The target is a toxin from Microbacteriaceae, possibly a single domain of it.

Target sequence: MEKMAVCLLRFCASNFRQSCLVPYIRLGCVPSRTVTLERLRMASLQNEAREKARDFLENYWADGAGLVRFPVDPIIIANRLDVEVKGATLENEVSGVLMRKPGAENAEILLNKHDSERRKRFTCAHELGHLARRLDDRESKIGFVDSRDTLAGKGTDPEEIFANAFAAELLMPGVAVRKWWGDGISVLKIARIFDVSVPAMEVRLSSLGLK

Starting minibinder: MPILNLKDVGQDFIVDLIDEDGNKYEVKVKYWPGRKELKVEYDGKTKIVDLKNAKEVLKSLNGGIMEEAIEFMIEILLNKDVDDIIKLLEEAKK

The two are predicted to dock like this:
Amino acid sequence: MEKMAVCLLRFCASNFRQSCLVPYIRLGCVPSRTVTLERLRMASLQNEAREKARDFLENYWADGAGLVRFPVDPIIIANRLDVEVKGATLENEVSGVLMRKPGAENAEILLNKHDSERRKRFTCAHELGHLARRLDDRESKIGFVDSRDTLAGKGTDPEEIFANAFAAELLMPGVAVRKWWGDGISVLKIARIFDVSVPAMEVRLSSLGLK
Amino acid sequence: MPILNLKDVGQDFIVDLIDEDGNKYEVKVKYWPGRKELKVEYDGKTKIVDLKNAKEVLKSLNGGIMEEAIEFMIEILLNKDVDDIIKLLEEAKK
């Protein structure tokens, strides 16, 4: 059995082989996993969110052959989960509300009717992220109201990190972004494919490490 | 309107293994996140690995260059999403 002192991973983008040092030493034992608990938990939440979003696309959006049409419509996905989506007059700083009355089987999503259509789409996907976390709750008959202020406190809240990662993956799946960006398709065209704003597409590209 | 089968979109990687003597082994890897499948190529040989059974795959691995690369990829993918892996690799170019 051969001992490996170093293992390195390279991502092969269309524009050349590149390598990154991933310190991974194997001297006849299992590699150490001594990352800080906080960093590990944050990575795990985003992984869970992306996996849940991919499951939603497969189960509630893709056709019988597994084909995904773009743009993704989160309202259709919600309806297939028996979640009613409504426009409502909400406070100016509130873009959406996810709620379920005590004893009710199904949740509902309220979107601020004064938000743009693209903002409503993202907000709906975001609230579906909160719903995805609650679907595994054994106390699912307990009522709840989740009011989300998109202008305050978003960077460190684990629930908001999950919901944002879920929404981004649902509307702009990473594999699709990497494919079209790697094919040389412009940010403007990719944004139109996903029906998102150019600034949102730029943020997505940056978050994926592609710009 | 564009359409994709996301299960068919793969991501290409290379695993470089370096032993204690400094010998390098280059293993080609393709990963499909949508179907959790890994294809590993080395020295004219190919292995297909189903990552839905990652724990059983890890227990069945015996030594070898391809097996070291498979174990390395499984350990990475169990701990990090492919998006994070690619982000780290792209940032390291700078």

All structures and effects on binding described here come from computer prediction, and none from laboratory measurement.

What happens with p.Ile3Val + p.Leu6Glu? The binder's Ile3 lies against target Leu67 and Arg69, and its loop residue Leu6 meets Val68, Pro173 and Val175. The design is far less likely to bind, by the model, and both changes are dropped. It cannot be placed reliably, so its contacts are unknown. A charge in the nonpolar surroundings of Leu6 is a plausible cause, though Val3 may contribute.

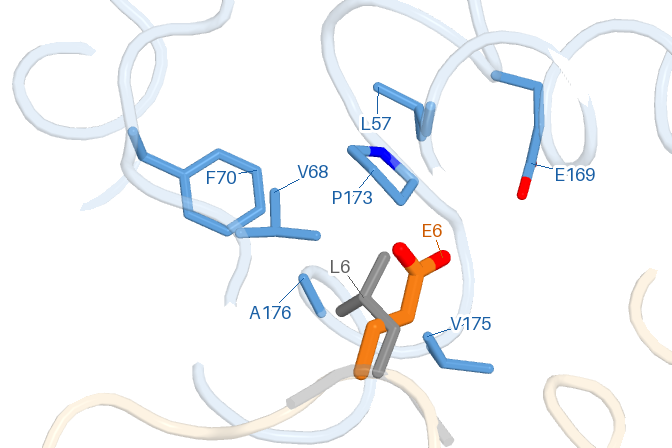
The p.Leu6Glu change, overlaid on the earlier pose near target Val68, Pro173 and Val175, with the old side chain gray, the new one orange and target residues blue. In every panel, a dashed line is a polar contact in that particular model; the text counts only contacts that most of the models share.

How does p.Lys7Leu + p.Asp83Leu fare? Binder Lys7 forms a salt bridge with target Glu58, while Asp83, in the third helix, pairs with Arg54 and Arg178 and sits near Glu169 and Leu208. The modelled interaction gets much weaker, and the starting sequence remains the working design. No dependable pose emerges. Leucine cannot form salt bridges, so one or both lost charges probably matter.

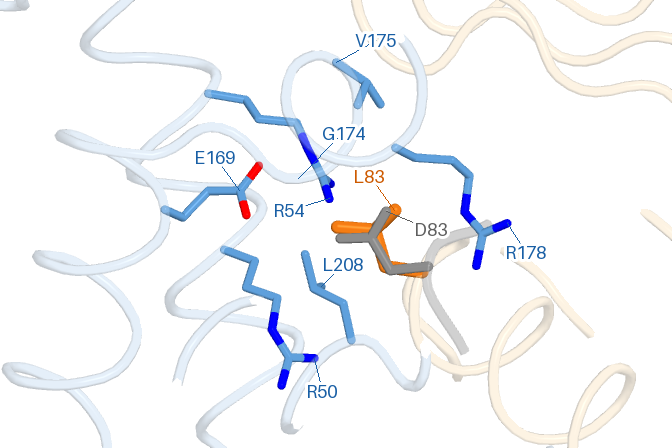
The p.Asp83Leu change beside target Arg54, Glu169 and Arg178.

What does p.Val82Ile do? Binder Val82, in the third helix, only grazes target Arg178. The change is predicted to be harmless but brings no gain, and is not kept. Isoleucine brushes Arg54 as well, apparently too lightly to count.

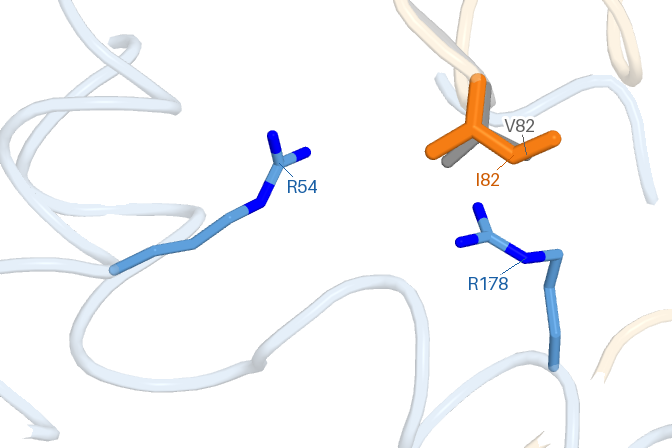
The p.Val82Ile change near target Arg54 and Arg178.

What about p.Glu26Thr + p.Glu90Lys? On the binder's third strand, Glu26 forms a salt bridge with target Arg10; on its third helix, Glu90 touches Gly209. The design scores about level with the working design, which stays. Thr26 hardly reaches Arg10, and Lys90 skims Pro23, Gly209 and Leu210. The Glu26 salt bridge therefore seems dispensable, perhaps because binder Asp16 also pairs with Arg10.

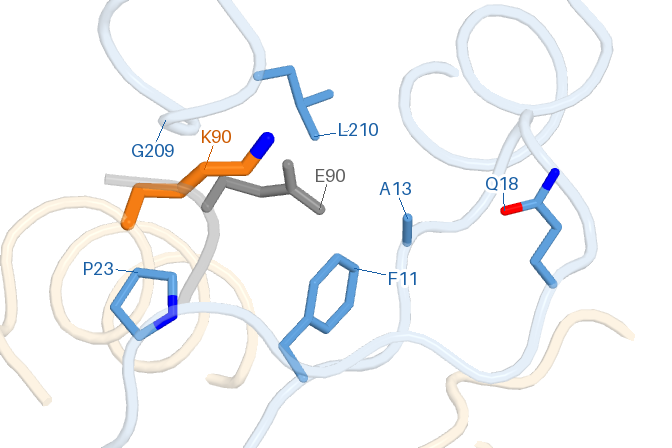
The p.Glu90Lys change near target Pro23, Gly209 and Leu210.

How does the model respond to p.Leu4Val? Leu4, on the binder's first strand, makes a backbone hydrogen bond with target Val68 and nestles among Phe70, Ala176, Lys179 and Trp180. The change is predicted to be harmful and is discarded. The binder's position becomes uncertain. Valine is also hydrophobic but is shorter and branches nearer the backbone, so it probably fills this pocket poorly.

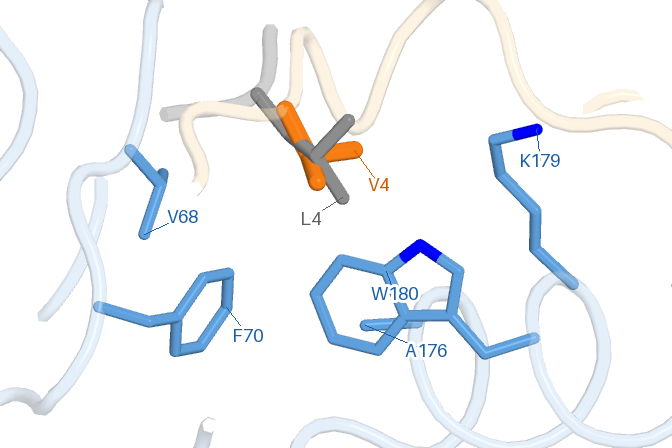
The p.Leu4Val change among target Phe70, Ala176, Lys179 and Trp180.

What follows from p.Pro2Met + p.Leu4Glu + p.Asp16Met? Binder Pro2 bonds to the backbone of target Phe70 and rests on Trp180 and Ile193, next to the Leu4 pocket. Asp16 bonds to the target's Leu8 backbone and pairs with Arg10. This design scores below the working design and is set aside. Again there is no trustworthy pose. Glutamate in a pocket sensitive even to valine is a likely culprit, but the three effects cannot be separated.

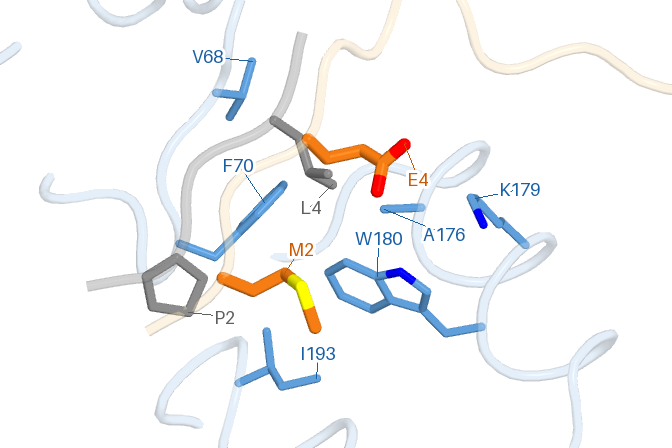
The p.Leu4Glu and p.Pro2Met changes near target Phe70, Trp180 and Ile193.

What is the effect of p.Lys87Arg? Lys87, in the binder's third helix, donates a hydrogen bond to the backbone of target Ser207 and lies along Leu208 and Gly209. Predicted binding is essentially unchanged, and lysine stays. Arginine loses the hydrogen bond but keeps the other two neighbours, suggesting that this bond is not essential.

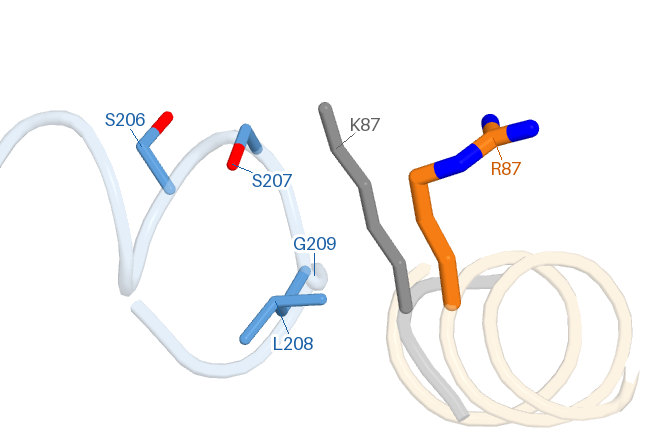
The p.Lys87Arg change beside target Ser207, Leu208 and Gly209.

How does p.Leu17Val + p.Tyr25Phe compare? Binder Leu17, on the second strand, contacts target Met4 and Cys7, and Tyr25, on the third, also meets Met4. The modelled interaction holds steady, and neither change is adopted. Val17 retains only Cys7, and Phe25 makes no lasting contact. Binder Val15 now reaches Cys7 and Ile18 reaches Leu8, which may compensate.

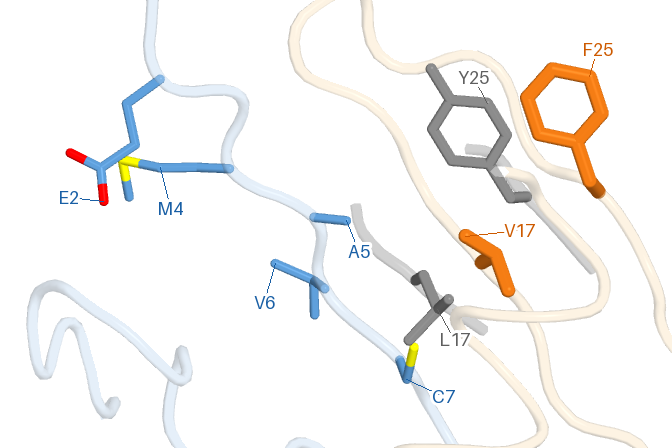
The p.Leu17Val and p.Tyr25Phe changes near target Met4 and Cys7.

What comes of p.Glu90Ile? Binder Glu90 touches target Gly209 and has no salt-bridge partner on the target. The change is predicted to be helpful, and this becomes the working design. Ile90 settles against target Phe11, which binder Phe13, Ile86 and Leu89 already surround. A nonpolar side chain probably extends that cluster in a way that neither glutamate nor lysine does.

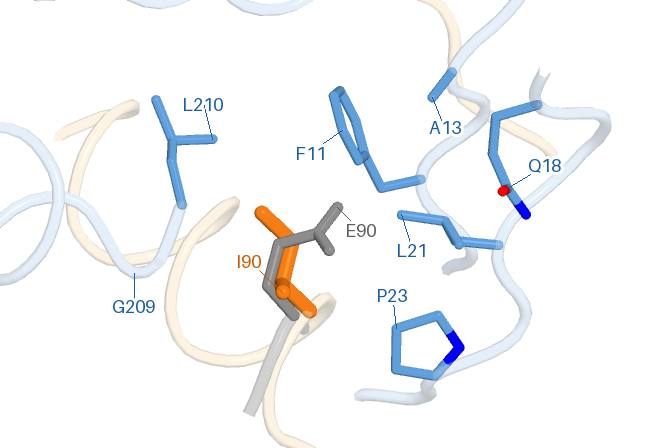
The p.Glu90Ile change near target Phe11 and Gly209.

Where does p.Met1Gly + p.Leu17Lys + p.Glu26Val lead? The binder's Met1 rests on target Phe70, Leu17 on Met4 and Cys7, and Glu26 pairs with Arg10. The design is about equally likely to bind, by the model, and is not carried forward. Gly1 makes only glancing contact and Val26 no steady one. The pose shifts: Lys17 meets target Leu27, and binder Ile14 gains a backbone bond with Pro23 as Asp12 loses its bond with Cys12. The new contacts may offset the lost ones.

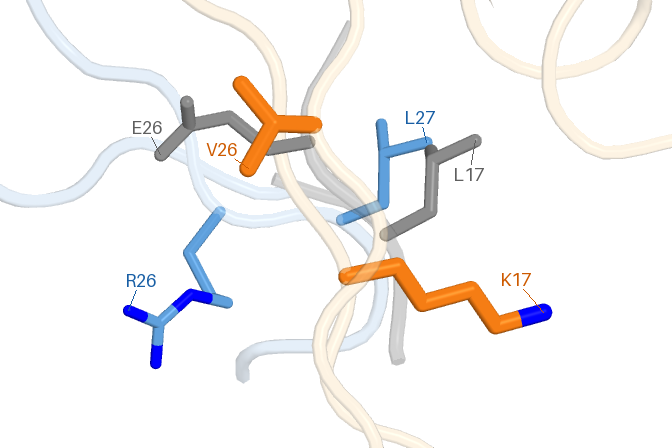
The p.Leu17Lys and p.Glu26Val changes with target Arg26 and Leu27, the old binder overlaid on the new pose.

What does p.Val9Ala + p.Glu26Arg bring? Binder Val9, in a loop, lies against target Val175 and Lys179, while Glu26 pairs with Arg10. The modelled interaction gets weaker, so the working design stands. Ala9 reaches only Val175, Arg26 puts a positive charge beside Arg10, and binder Ile90 loses Phe11. Since designs with an uncharged residue 26 hold level, repulsion or thinner packing is a likelier cause than the missing salt bridge.

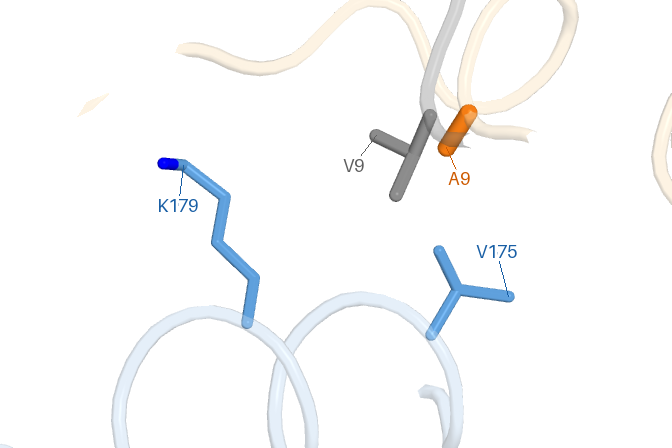
The p.Val9Ala change beside target Val175 and Lys179.

How does p.Leu6Pro + p.Asp16Asn + p.Ile85Pro turn out? Binder Leu6 meets target Val68, Pro173 and Val175, Asp16 engages Leu8 and Arg10, and Ile85, in the third helix, is just within reach of Leu9. The design scores far below the working design and is dropped. The binder moves, leaving Pro6 with only Val68, Asn16 without a stable partner and Pro85 grazing Asn47. Lost packing, lost charge and a helix strained by proline could each contribute.

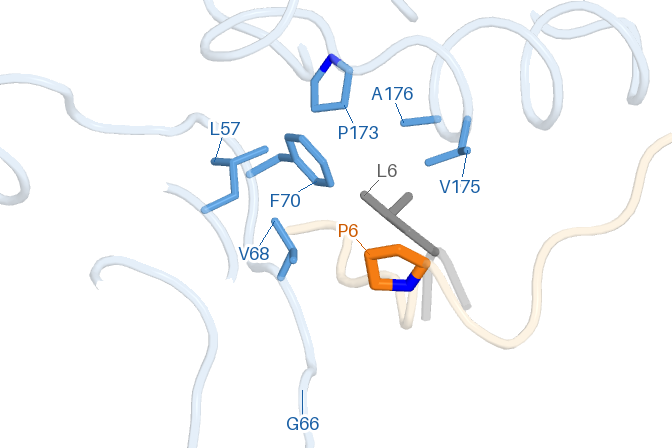
The p.Leu6Pro change near target Val68, Pro173 and Val175.

What results from p.Pro2Ile + p.Ile3Glu + p.Ile18Glu? Binder Pro2 contacts target Phe70, Trp180 and Ile193, Ile3 contacts Leu67 and Arg69, and Ile18 bonds to the backbone of Ala5 and Val6. The design is more likely to bind, by the model, and becomes the working design with all three changes. Ile2 and Glu18 keep their predecessors' partners, and Glu3 lies against Arg69. The contacts hardly explain the gain. Isoleucine may suit a strand better than proline, and Glu3 may complement the arginine's charge, but neither is tested alone.

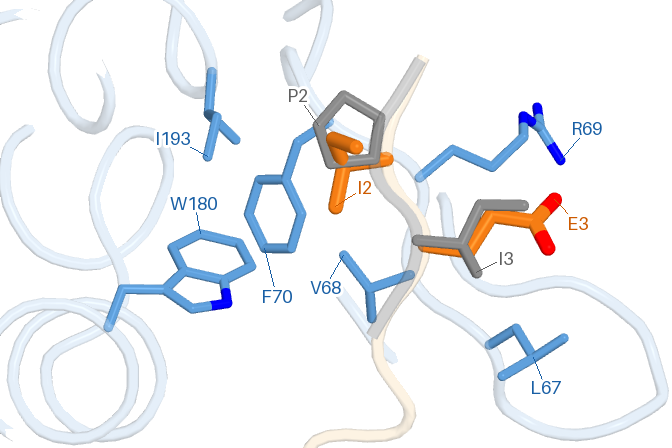
The p.Pro2Ile and p.Ile3Glu changes near target Arg69, Phe70, Trp180 and Ile193.

What happens under p.Glu68Tyr + p.Ile86Leu + p.Ile90Lys? Glu68, in the binder's second helix, touches target Met4; Ile86 contacts Phe11 and Arg178, and Ile90 contacts Phe11 and Gly209. The combination is predicted to be harmful and is not kept. Tyr68 and Lys90 gain hydrogen bonds to the target backbone at Glu2 and Lys211, and Leu86 adds Leu210, but position 90 lets go of Phe11. That loss may outweigh the additions, although the other changes could share the blame.

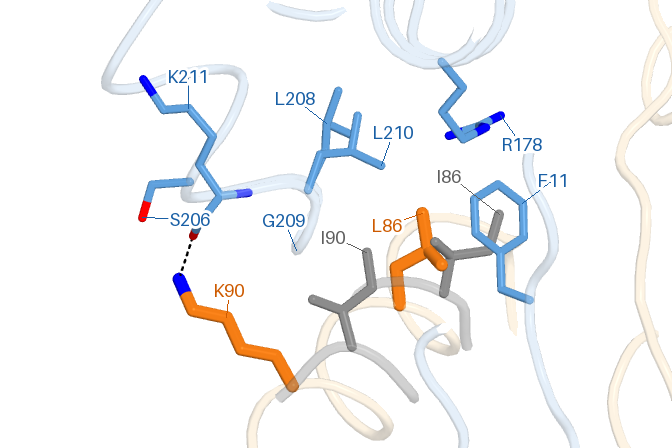
The p.Ile90Lys and p.Ile86Leu changes near target Phe11, Leu210 and Lys211.

How does p.Lys28Pro + p.Val82Ile do? Lys28, on the binder's third strand, has no regular target partner, and Val82 grazes Arg178. The modelled interaction gets stronger, and both changes enter the working design. Pro28 also stays clear of the target, and Ile82 lightly touches Arg54 and Arg178, so direct contacts do not account for the result. Because p.Val82Ile alone is neutral in the starting sequence, proline may act through the binder's fold, but the backgrounds differ and the credit is uncertain.

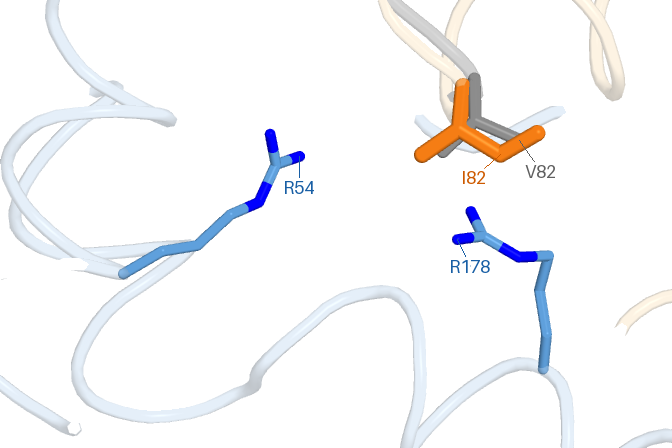
The p.Val82Ile change beside target Arg54 and Arg178.

This is the best design overall. It carries p.Pro2Ile + p.Ile3Glu + p.Ile18Glu + p.Lys28Pro + p.Val82Ile + p.Glu90Ile and is far more likely to bind than the start, by the model, with a confidently predicted interface.

Final sequence: MIELNLKDVGQDFIVDLEDEDGNKYEVPVKYWPGRKELKVEYDGKTKIVDLKNAKEVLKSLNGGIMEEAIEFMIEILLNKDIDDIIKLLIEAKK

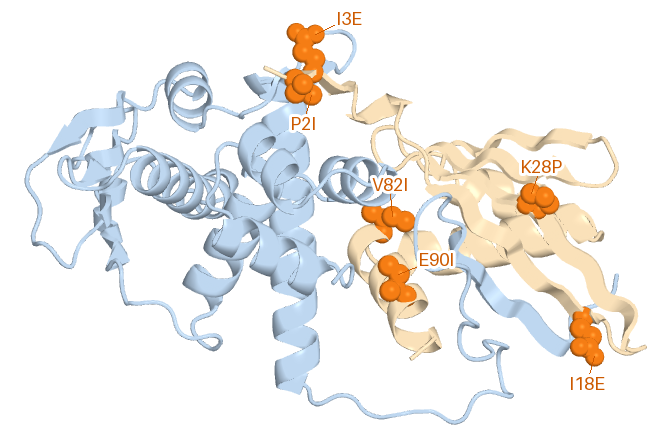
The whole final complex, with the target pale blue, the binder pale orange and side chains that differ from the start as orange spheres.

The predictions favor a binder that pairs backbones with two target strands, using residues 2 and 4 along target Val68 to Phe70, and residues 12 to 18 along Ala5 to Cys12. The clearest side-chain preferences are leucine at binder position 4, beside target Trp180, and isoleucine at 90, joining binder Phe13, Ile86 and Leu89 around target Phe11. Combined changes suggest keeping nonpolar Leu6 and Val9 by the target's Pro173 to Lys179 stretch, Lys7 opposite Glu58, Asp16 opposite Arg10, and Asp83 facing Arg54 and Arg178. Binder positions 17, 25 and 87 appear more forgiving, and 26 tolerates losing its charge. The predictions argue against shortening Leu4 and, less certainly, against charges at 4 or 6, a positive residue facing target Arg10, and proline at 6 or within the third helix.